User: The target is the bacterial flagellar assembly factor FliW: MLTVSTTRFGDILIEEDRVIHFPEGLLGFPDQKAFIIQQHKPGSFFYWLQSINLPYLAFVIINPFLGEKDYLKELPPSDQLYFNGIEDGHTLALALVTIKPESVPPLTMNLVGPVIINLENRIGRQVVLSTTRFSCRHPLVLAQ
The starting minibinder is: MKLKKLEEDITEEKFIELGDKYGAISIFDSDLSDEEQAELIKKIYEDPNVEEIFILLIFTDDDGKRKVIAFYIDENGEDIKALYEI

The two are predicted to dock like this:
Amino acid sequence: MLTVSTTRFGDILIEEDRVIHFPEGLLGFPDQKAFIIQQHKPGSFFYWLQSINLPYLAFVIINPFLGEKDYLKELPPSDQLYFNGIEDGHTLALALVTIKPESVPPLTMNLVGPVIINLENRIGRQVVLSTTRFSCRHPLVLAQ
Amino acid sequence: MKLKKLEEDITEEKFIELGDKYGAISIFDSDLSDEEQAELIKKIYEDPNVEEIFILLIFTDDDGKRKVIAFYIDENGEDIKALYEI
């Protein structure tokens, strides 16, 4: 068991096999190489990609297929390769959520730079897609 | 609210130093009202270089000054950690 200090949830006790390793770091934080995924609230579509080392460092993430059901199908074949294993449950894809004051809700998701996690070895990385069909500030529209 | 940019593009090392030393928290967990949070975000977006804000942290320094760190992507796709005072 590992204790992770967070500014939002206090200290949380987690199994060590929940840690996701980012060998290249994550978006603007090349030295932050270990994160966990924590649900925002029971039943929420939003999760936190929380640094295990910095209590104040967490990114809001969401399943991109909730906001864009045809996301994978509308990517070019070269981009689709990053998602191999998603249907088998071996790969997890997540979109980083951004703050946008004019949105309702005031949030957008980045569909050009998803976080891809191999669930078998718990190695994650952010990839940059070559697509021009999606935006880094994609409106976040969820089913009611 | 008055927003003043103090430093553009602080290092990850400086970000950690400020966060640890002053106990930074999300603005959404702070004592800022909903209206103050919205005004802060709007004022940060008045800079046309600010494209995507991912994280907003707030702290109070040793002089009692309220500081904000914004982590965002700029117009060129570069990762920026900017320091502000409110």

Model: Every structure and binding outcome here is computed, not measured.

User: What does F15L+I55M do? Binder F15 rests against target F29, Y56 and L57, and binder I55 against target F59.

Model: It is predicted to weaken binding greatly. L15 keeps only F29, while M55 trades F59 for target F29 and L57. Leucine probably cannot span the patch the aromatic ring covers. The starting design remains the running best.

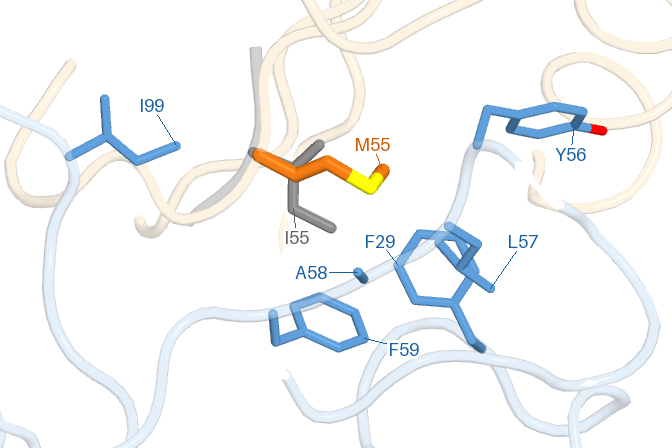
I55M near target F29, L57 and F59, with the old side chain gray, the new one orange and target residues blue. Here and below, any dashes link polar atoms that lie close in one sampled model; the text follows the consensus of the predictions, so the two can differ.

User: And F15Q+F54W+L56F? Besides F15, this changes two strand residues: F54, on target L27, F59, L96 and T98, and L56, on target I99.

Model: Predicted affinity falls sharply, and the model cannot place the binder reliably. A polar residue on a hydrophobic patch or crowding by larger rings could be responsible.

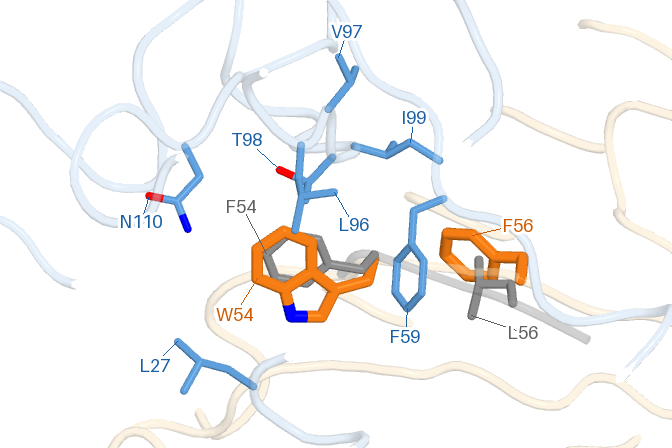
F54W+L56F near target F59, L96 and I99.

User: What about D29N+F71I? D29 forms a salt bridge with target R8, and F71 covers target L27, G28, F29 and F59.

Model: Predicted binding is essentially unchanged, and the running best stays. N29 only grazes target T7 and R8, and I71 keeps just target F29, so the lost contacts seem dispensable here.

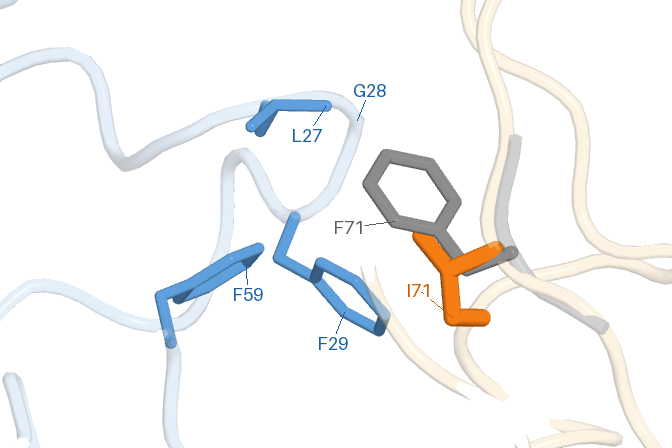
F71I near target L27, G28, F29 and F59.

User: How does E12N+F71W+D79L fare? Alongside F71, it changes E12, which touches target F29 and hydrogen-bonds to Q32 and D31's backbone, and D79, which touches target L27 and bonds to G28's backbone.

Model: It is far less likely to bind, by the model. N12 bonds to G28 instead, W71 lies on target F29, L57 and F59, and L79 keeps only L27. Binder K81 also loses its bond to G28. Disrupted hydrogen bonding along this target loop may explain the drop.

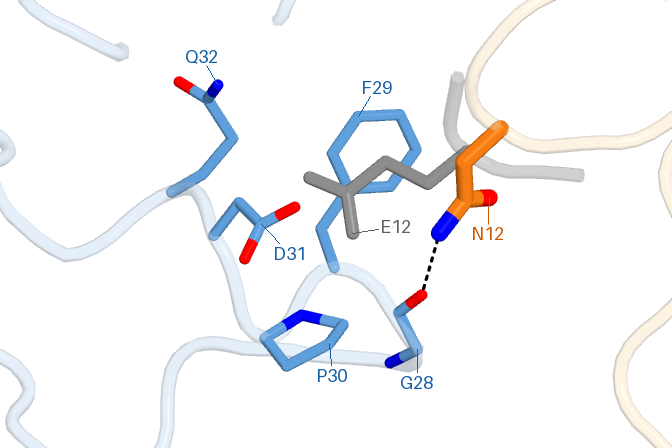
E12N near target G28, D31 and Q32.

User: What happens with E12W+D29E, at the residues contacting target D31, Q32 and R8?

Model: The pair is predicted to impair binding severely, leaving no dependable pose. Tryptophan removes a charge repulsion with D31, but probably cannot replace glutamate's hydrogen bonds. D29E may also contribute.

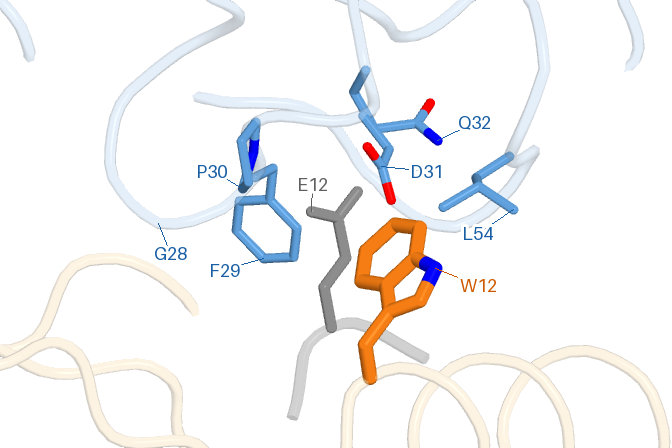
E12W near target F29, D31 and Q32.

User: And I16V+A38M? I16 touches target L54 and hydrogen-bonds to target Y56 through its backbone; A38, in the second helix, has no steady contact.

Model: This is predicted to improve binding and becomes the running best. V16 keeps both interactions, M38 reaches target P101 and P106, and binder K42 now meets P101. Added nonpolar contact with the prolines plausibly helps, though neither mutation is tested alone.

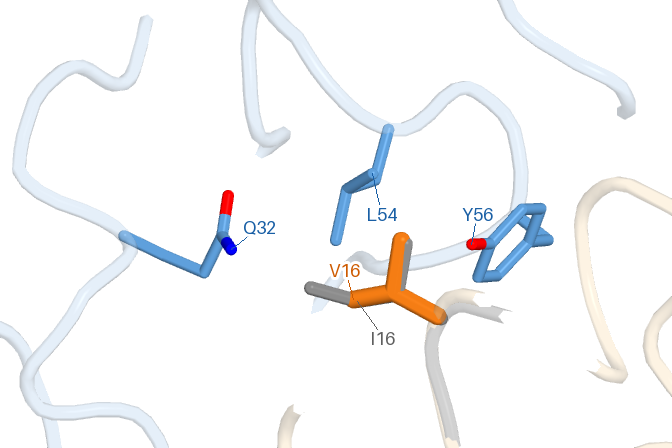
I16V near target L54 and Y56.

User: What does K42R+F54Q+D79P add? K42 touches target P101, F54 the patch around target F59, and D79 target G28.

Model: Predicted affinity increases, making this the running best, with all five mutations carried forward. R42 keeps P101, Q54 retains F59, L96 and T98, and P79 rests on L27 and G28. Binder M38 moves from the prolines to target I99. Proline may suit the nonpolar L27, but the credit is shared.

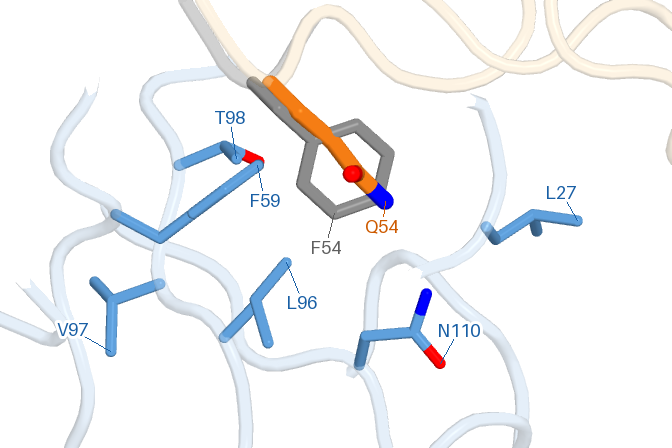
F54Q near target F59, L96 and T98.

User: How about G19A+E51K+I55F? G19 grazes target Y56, E51 makes a salt bridge and backbone hydrogen bond with target R137, and I55 touches target L57 and F59.

Model: Binding is predicted to weaken greatly. A19 contacts Y56 and F55 adds target F29, but K51 scarcely reaches R137, and binder V16 loses its backbone bond. Placing lysine beside arginine is a likely cost.

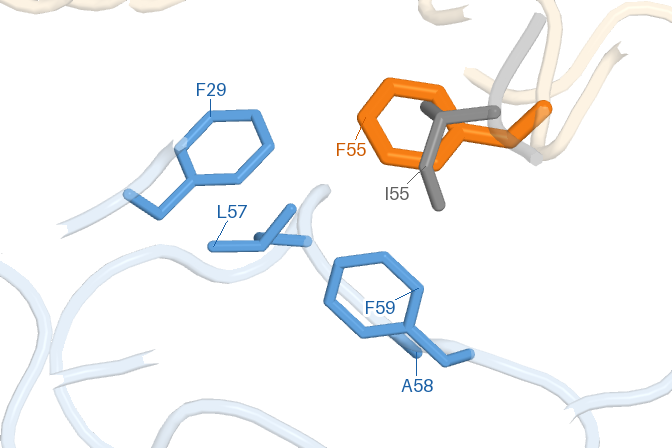
I55F near target F29, L57 and F59.

User: And I53L+F71I+G77S? I53 brushes target T98, G77 brushes target L27, and F71 covers target G28, F29 and F59.

Model: Predicted affinity decreases. L53 remains marginal, I71 keeps only F29, and S77 has no steady contact. Binder E51 and E52 lose hydrogen bonds to target R137 and N110. Since F71I is tolerated earlier, its companions or the changed background may matter.

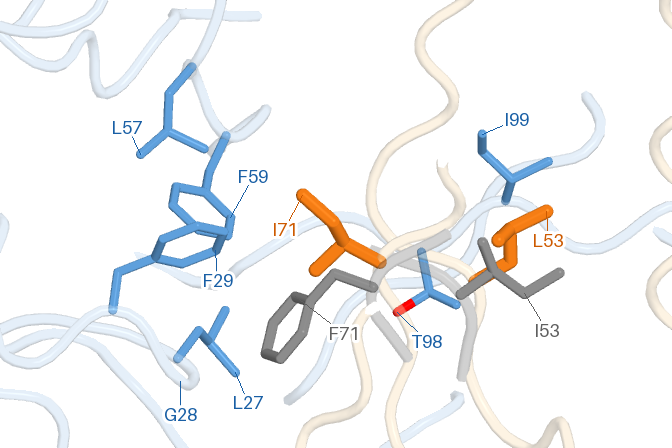
F71I+I53L near target F29, F59, T98 and I99.

User: What about S26Q+I41P+K81A? S26 grazes target R8, I41 lies on target I99 and P101, and K81 touches target F29 and bonds to G28's backbone.

Model: The model makes this much less likely to bind. Q26 gains bonds to the backbone of target Y56 and A58, but P41 loses I99 and A81 loses both contacts. Proline may also distort the second helix.

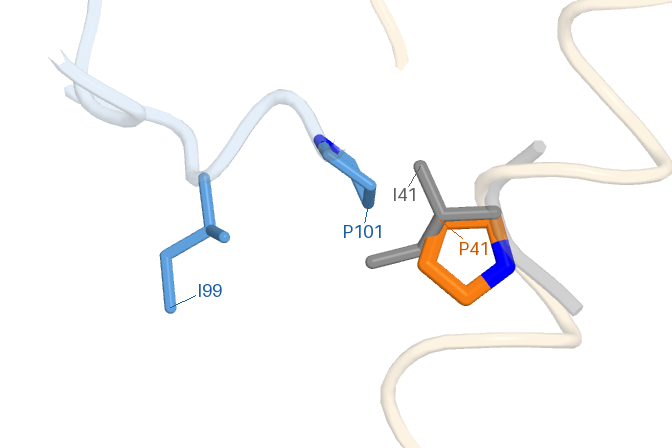
I41P near target I99 and P101.

User: What does D20E+Q54L do? D20 hydrogen-bonds to and lies against target Y56; Q54 touches target F59, L96 and T98.

Model: It is predicted to impair binding. E20 barely reaches Y56, L54 in the binder loses T98, and binder E51 loses its backbone bond. Glutamate may be too long for aspartate's hydrogen bond.

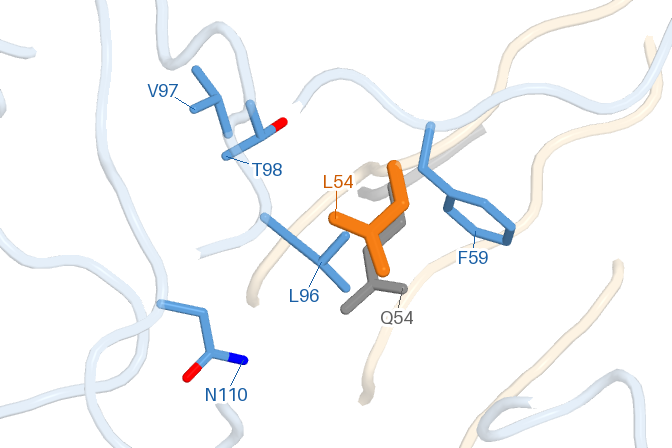
Q54L near target F59, L96 and T98.

User: And V16I+A24I+F71Q? V16 contacts target L54 and Y56, A24 grazes target T7 and Y56, and F71 covers target G28, F29 and F59.

Model: Predicted affinity drops steeply. Q71 bonds to target L27's backbone but loses F59. I24 presses on Y56, while binder residues 16 and 20 lose their bonds to it. The bulkier I24 may displace the first helix.

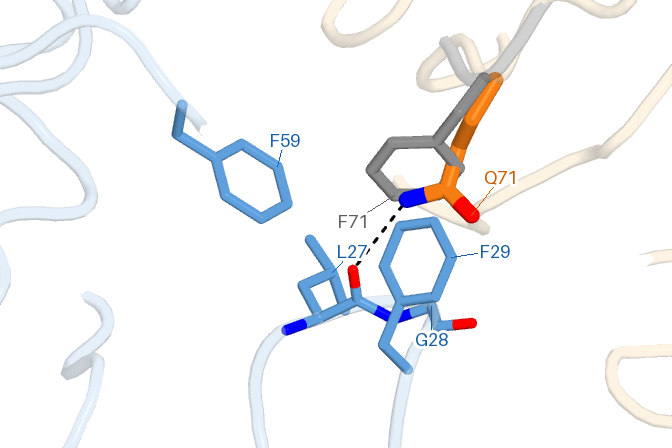
F71Q near target L27, G28, F29 and F59.

User: How does G19S+I25V fare? G19 grazes target Y56, and I25 touches target T7.

Model: The model predicts about the same binding, so the running best stays. S19 contacts Y56 and V25 keeps T7, though binder F15 loses target L57. These modest size changes appear tolerable.

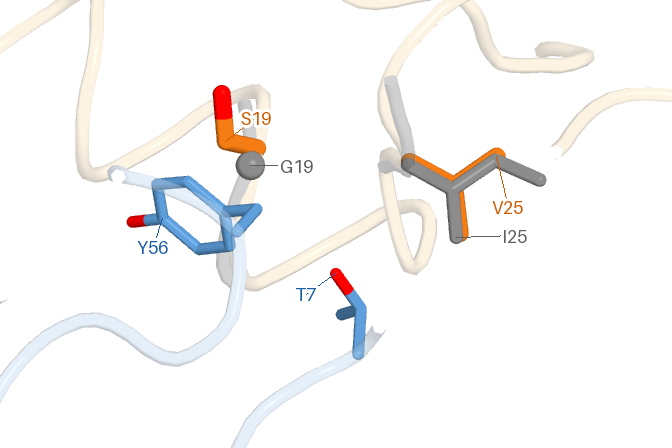
I25V+G19S near target T7 and Y56.

User: What about E12D+F15Y+F71W? All three original residues touch target F29.

Model: They are predicted to weaken binding drastically, and no reliable pose emerges. Each change is chemically conservative, so the surroundings of F29 may demand a precise fit.

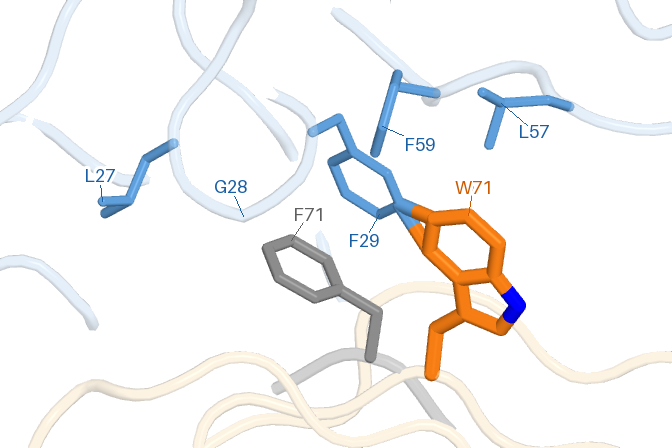
F71W near target F29, L57 and F59.

User: And M38K+I53L+P79R? M38 touches target I99, I53 brushes target T98, and P79 rests on target L27 and G28.

Model: Predicted affinity decreases sharply, and the binder shifts. R79 adds a bond to target Q126 and L53 stays marginal, but K38 has no steady contact, binder I41 loses I99, and binder R42 loses target P101. A charge at 38 probably suits this nonpolar surface poorly.

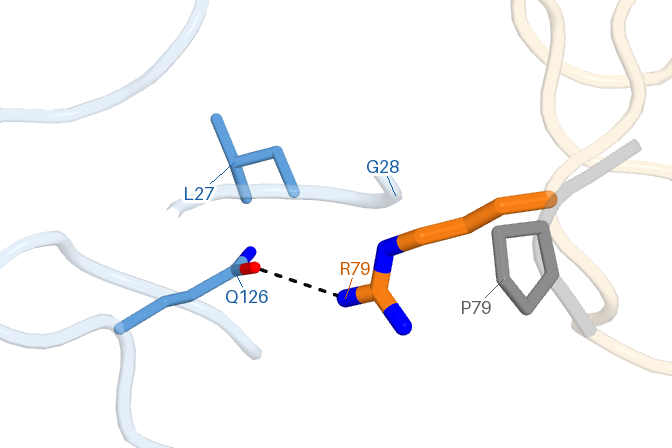
P79R near target L27, G28 and Q126.

User: What happens with G19A+D20E+Q54F? G19 and D20 face target Y56, and Q54 touches target F59, L96 and T98.

Model: This design is far less likely to bind, by the model. F54 regains target L27, and A19 and E20 touch Y56, but binder residues 16 and 20 no longer hydrogen-bond to it. Binder E51's backbone bond also goes. Extra packing apparently cannot compensate.

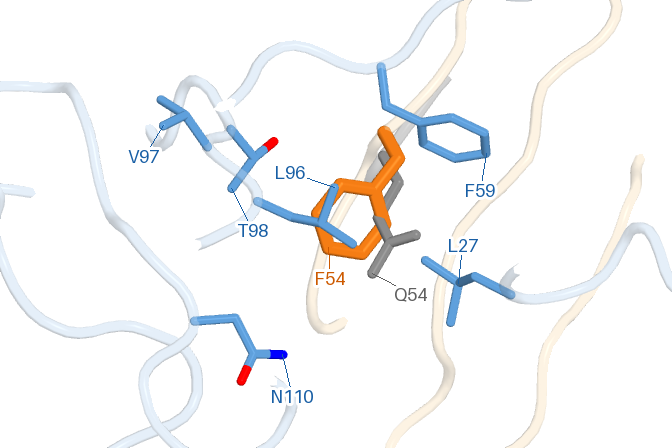
Q54F near target L27, F59, L96 and T98.

User: How about Y45F+E52L+L57I? Y45 touches target K100 and P101, E52 bonds to target N110 and touches C136, and binder L57 touches target Y56.

Model: The combination is predicted to impair binding. F45 and I57 keep their contacts, but L52 cannot hydrogen-bond to N110, and binder Q54 loses target L96 and T98. The missing polar interaction is a plausible cause.

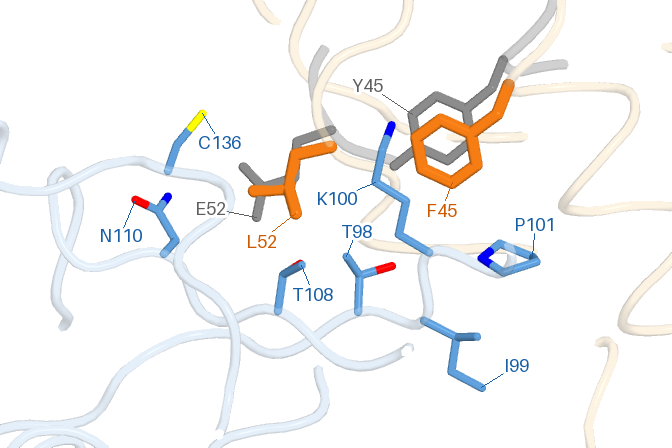
E52L+Y45F near target K100, P101 and N110.

User: And R42K+E52D+K81L? R42 touches target P101, E52 bonds to target N110, and K81 contacts target G28 and F29.

Model: Predicted binding weakens. K42 keeps P101, the shorter D52 bonds to target T98 instead, and L81 keeps F29 without the G28 bond. Both original hydrogen bonds probably need a long polar side chain.

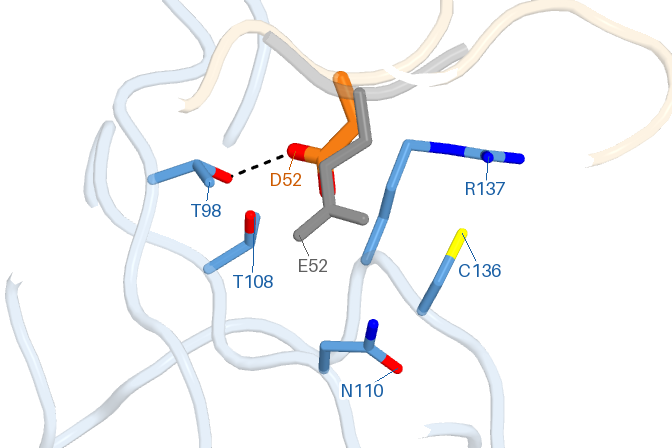
E52D near target T98 and N110.

User: What does E12R+G19K+D29E do? The original residues face target D31 and Q32, Y56, and R8, respectively.

Model: It is predicted to impair binding heavily, with no trustworthy pose. Arginine might be expected to pair with D31, but any such gain fails to rescue this combination.

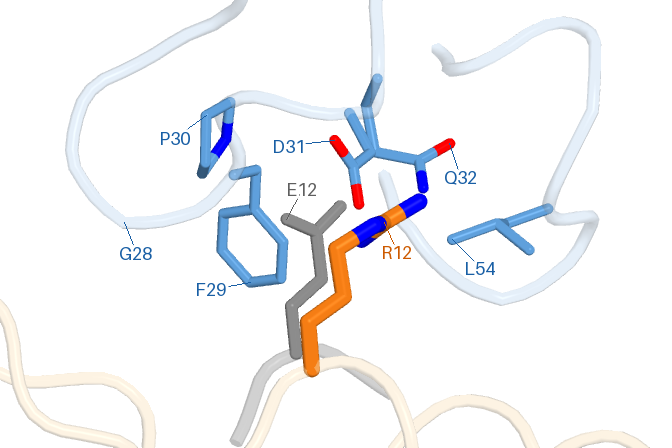
E12R, laid onto the running best's pose, near target D31 and Q32.

User: Which design is best overall?

Model: The one carrying I16V+A38M+K42R+F54Q+D79P, with a confidently modelled interface and much stronger predicted binding than the start: MKLKKLEEDITEEKFVELGDKYGAISIFDSDLSDEEQMELIRKIYEDPNVEEIQILLIFTDDDGKRKVIAFYIDENGEPIKALYEI

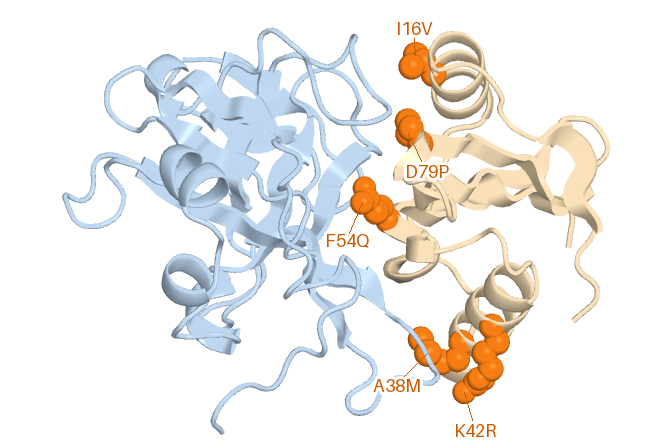
The final complex, with the target pale blue, the binder pale orange and mutated side chains as orange spheres.

User: What does FliW want from a binder?

Model: The predictions favor covering its hydrophobic patches while preserving the hydrogen bonds around them, though combined mutations leave individual roles uncertain.

Around target G28 to Q32, they favor binder E12 and aromatic F15, with P79 and K81 along the loop. Every design replacing E12 or F15 has much weaker predicted binding. Target Y56 suits compact neighbors: V16, a small residue at 19 and the short acid D20.

Target I99 and P101 favor nonpolar M38 and I41, flanked by R42 and Y45. Along the binder's strand, the predictions favor E51 for target R137, E52 for N110, and Q54 and I55 against F59. Binder positions 25, 29 and 71 tolerate some substitutions.

They disfavor designs with lysine at 38 or 51, proline at 41, added bulk at 24, or hydrogen bonds traded for extra packing.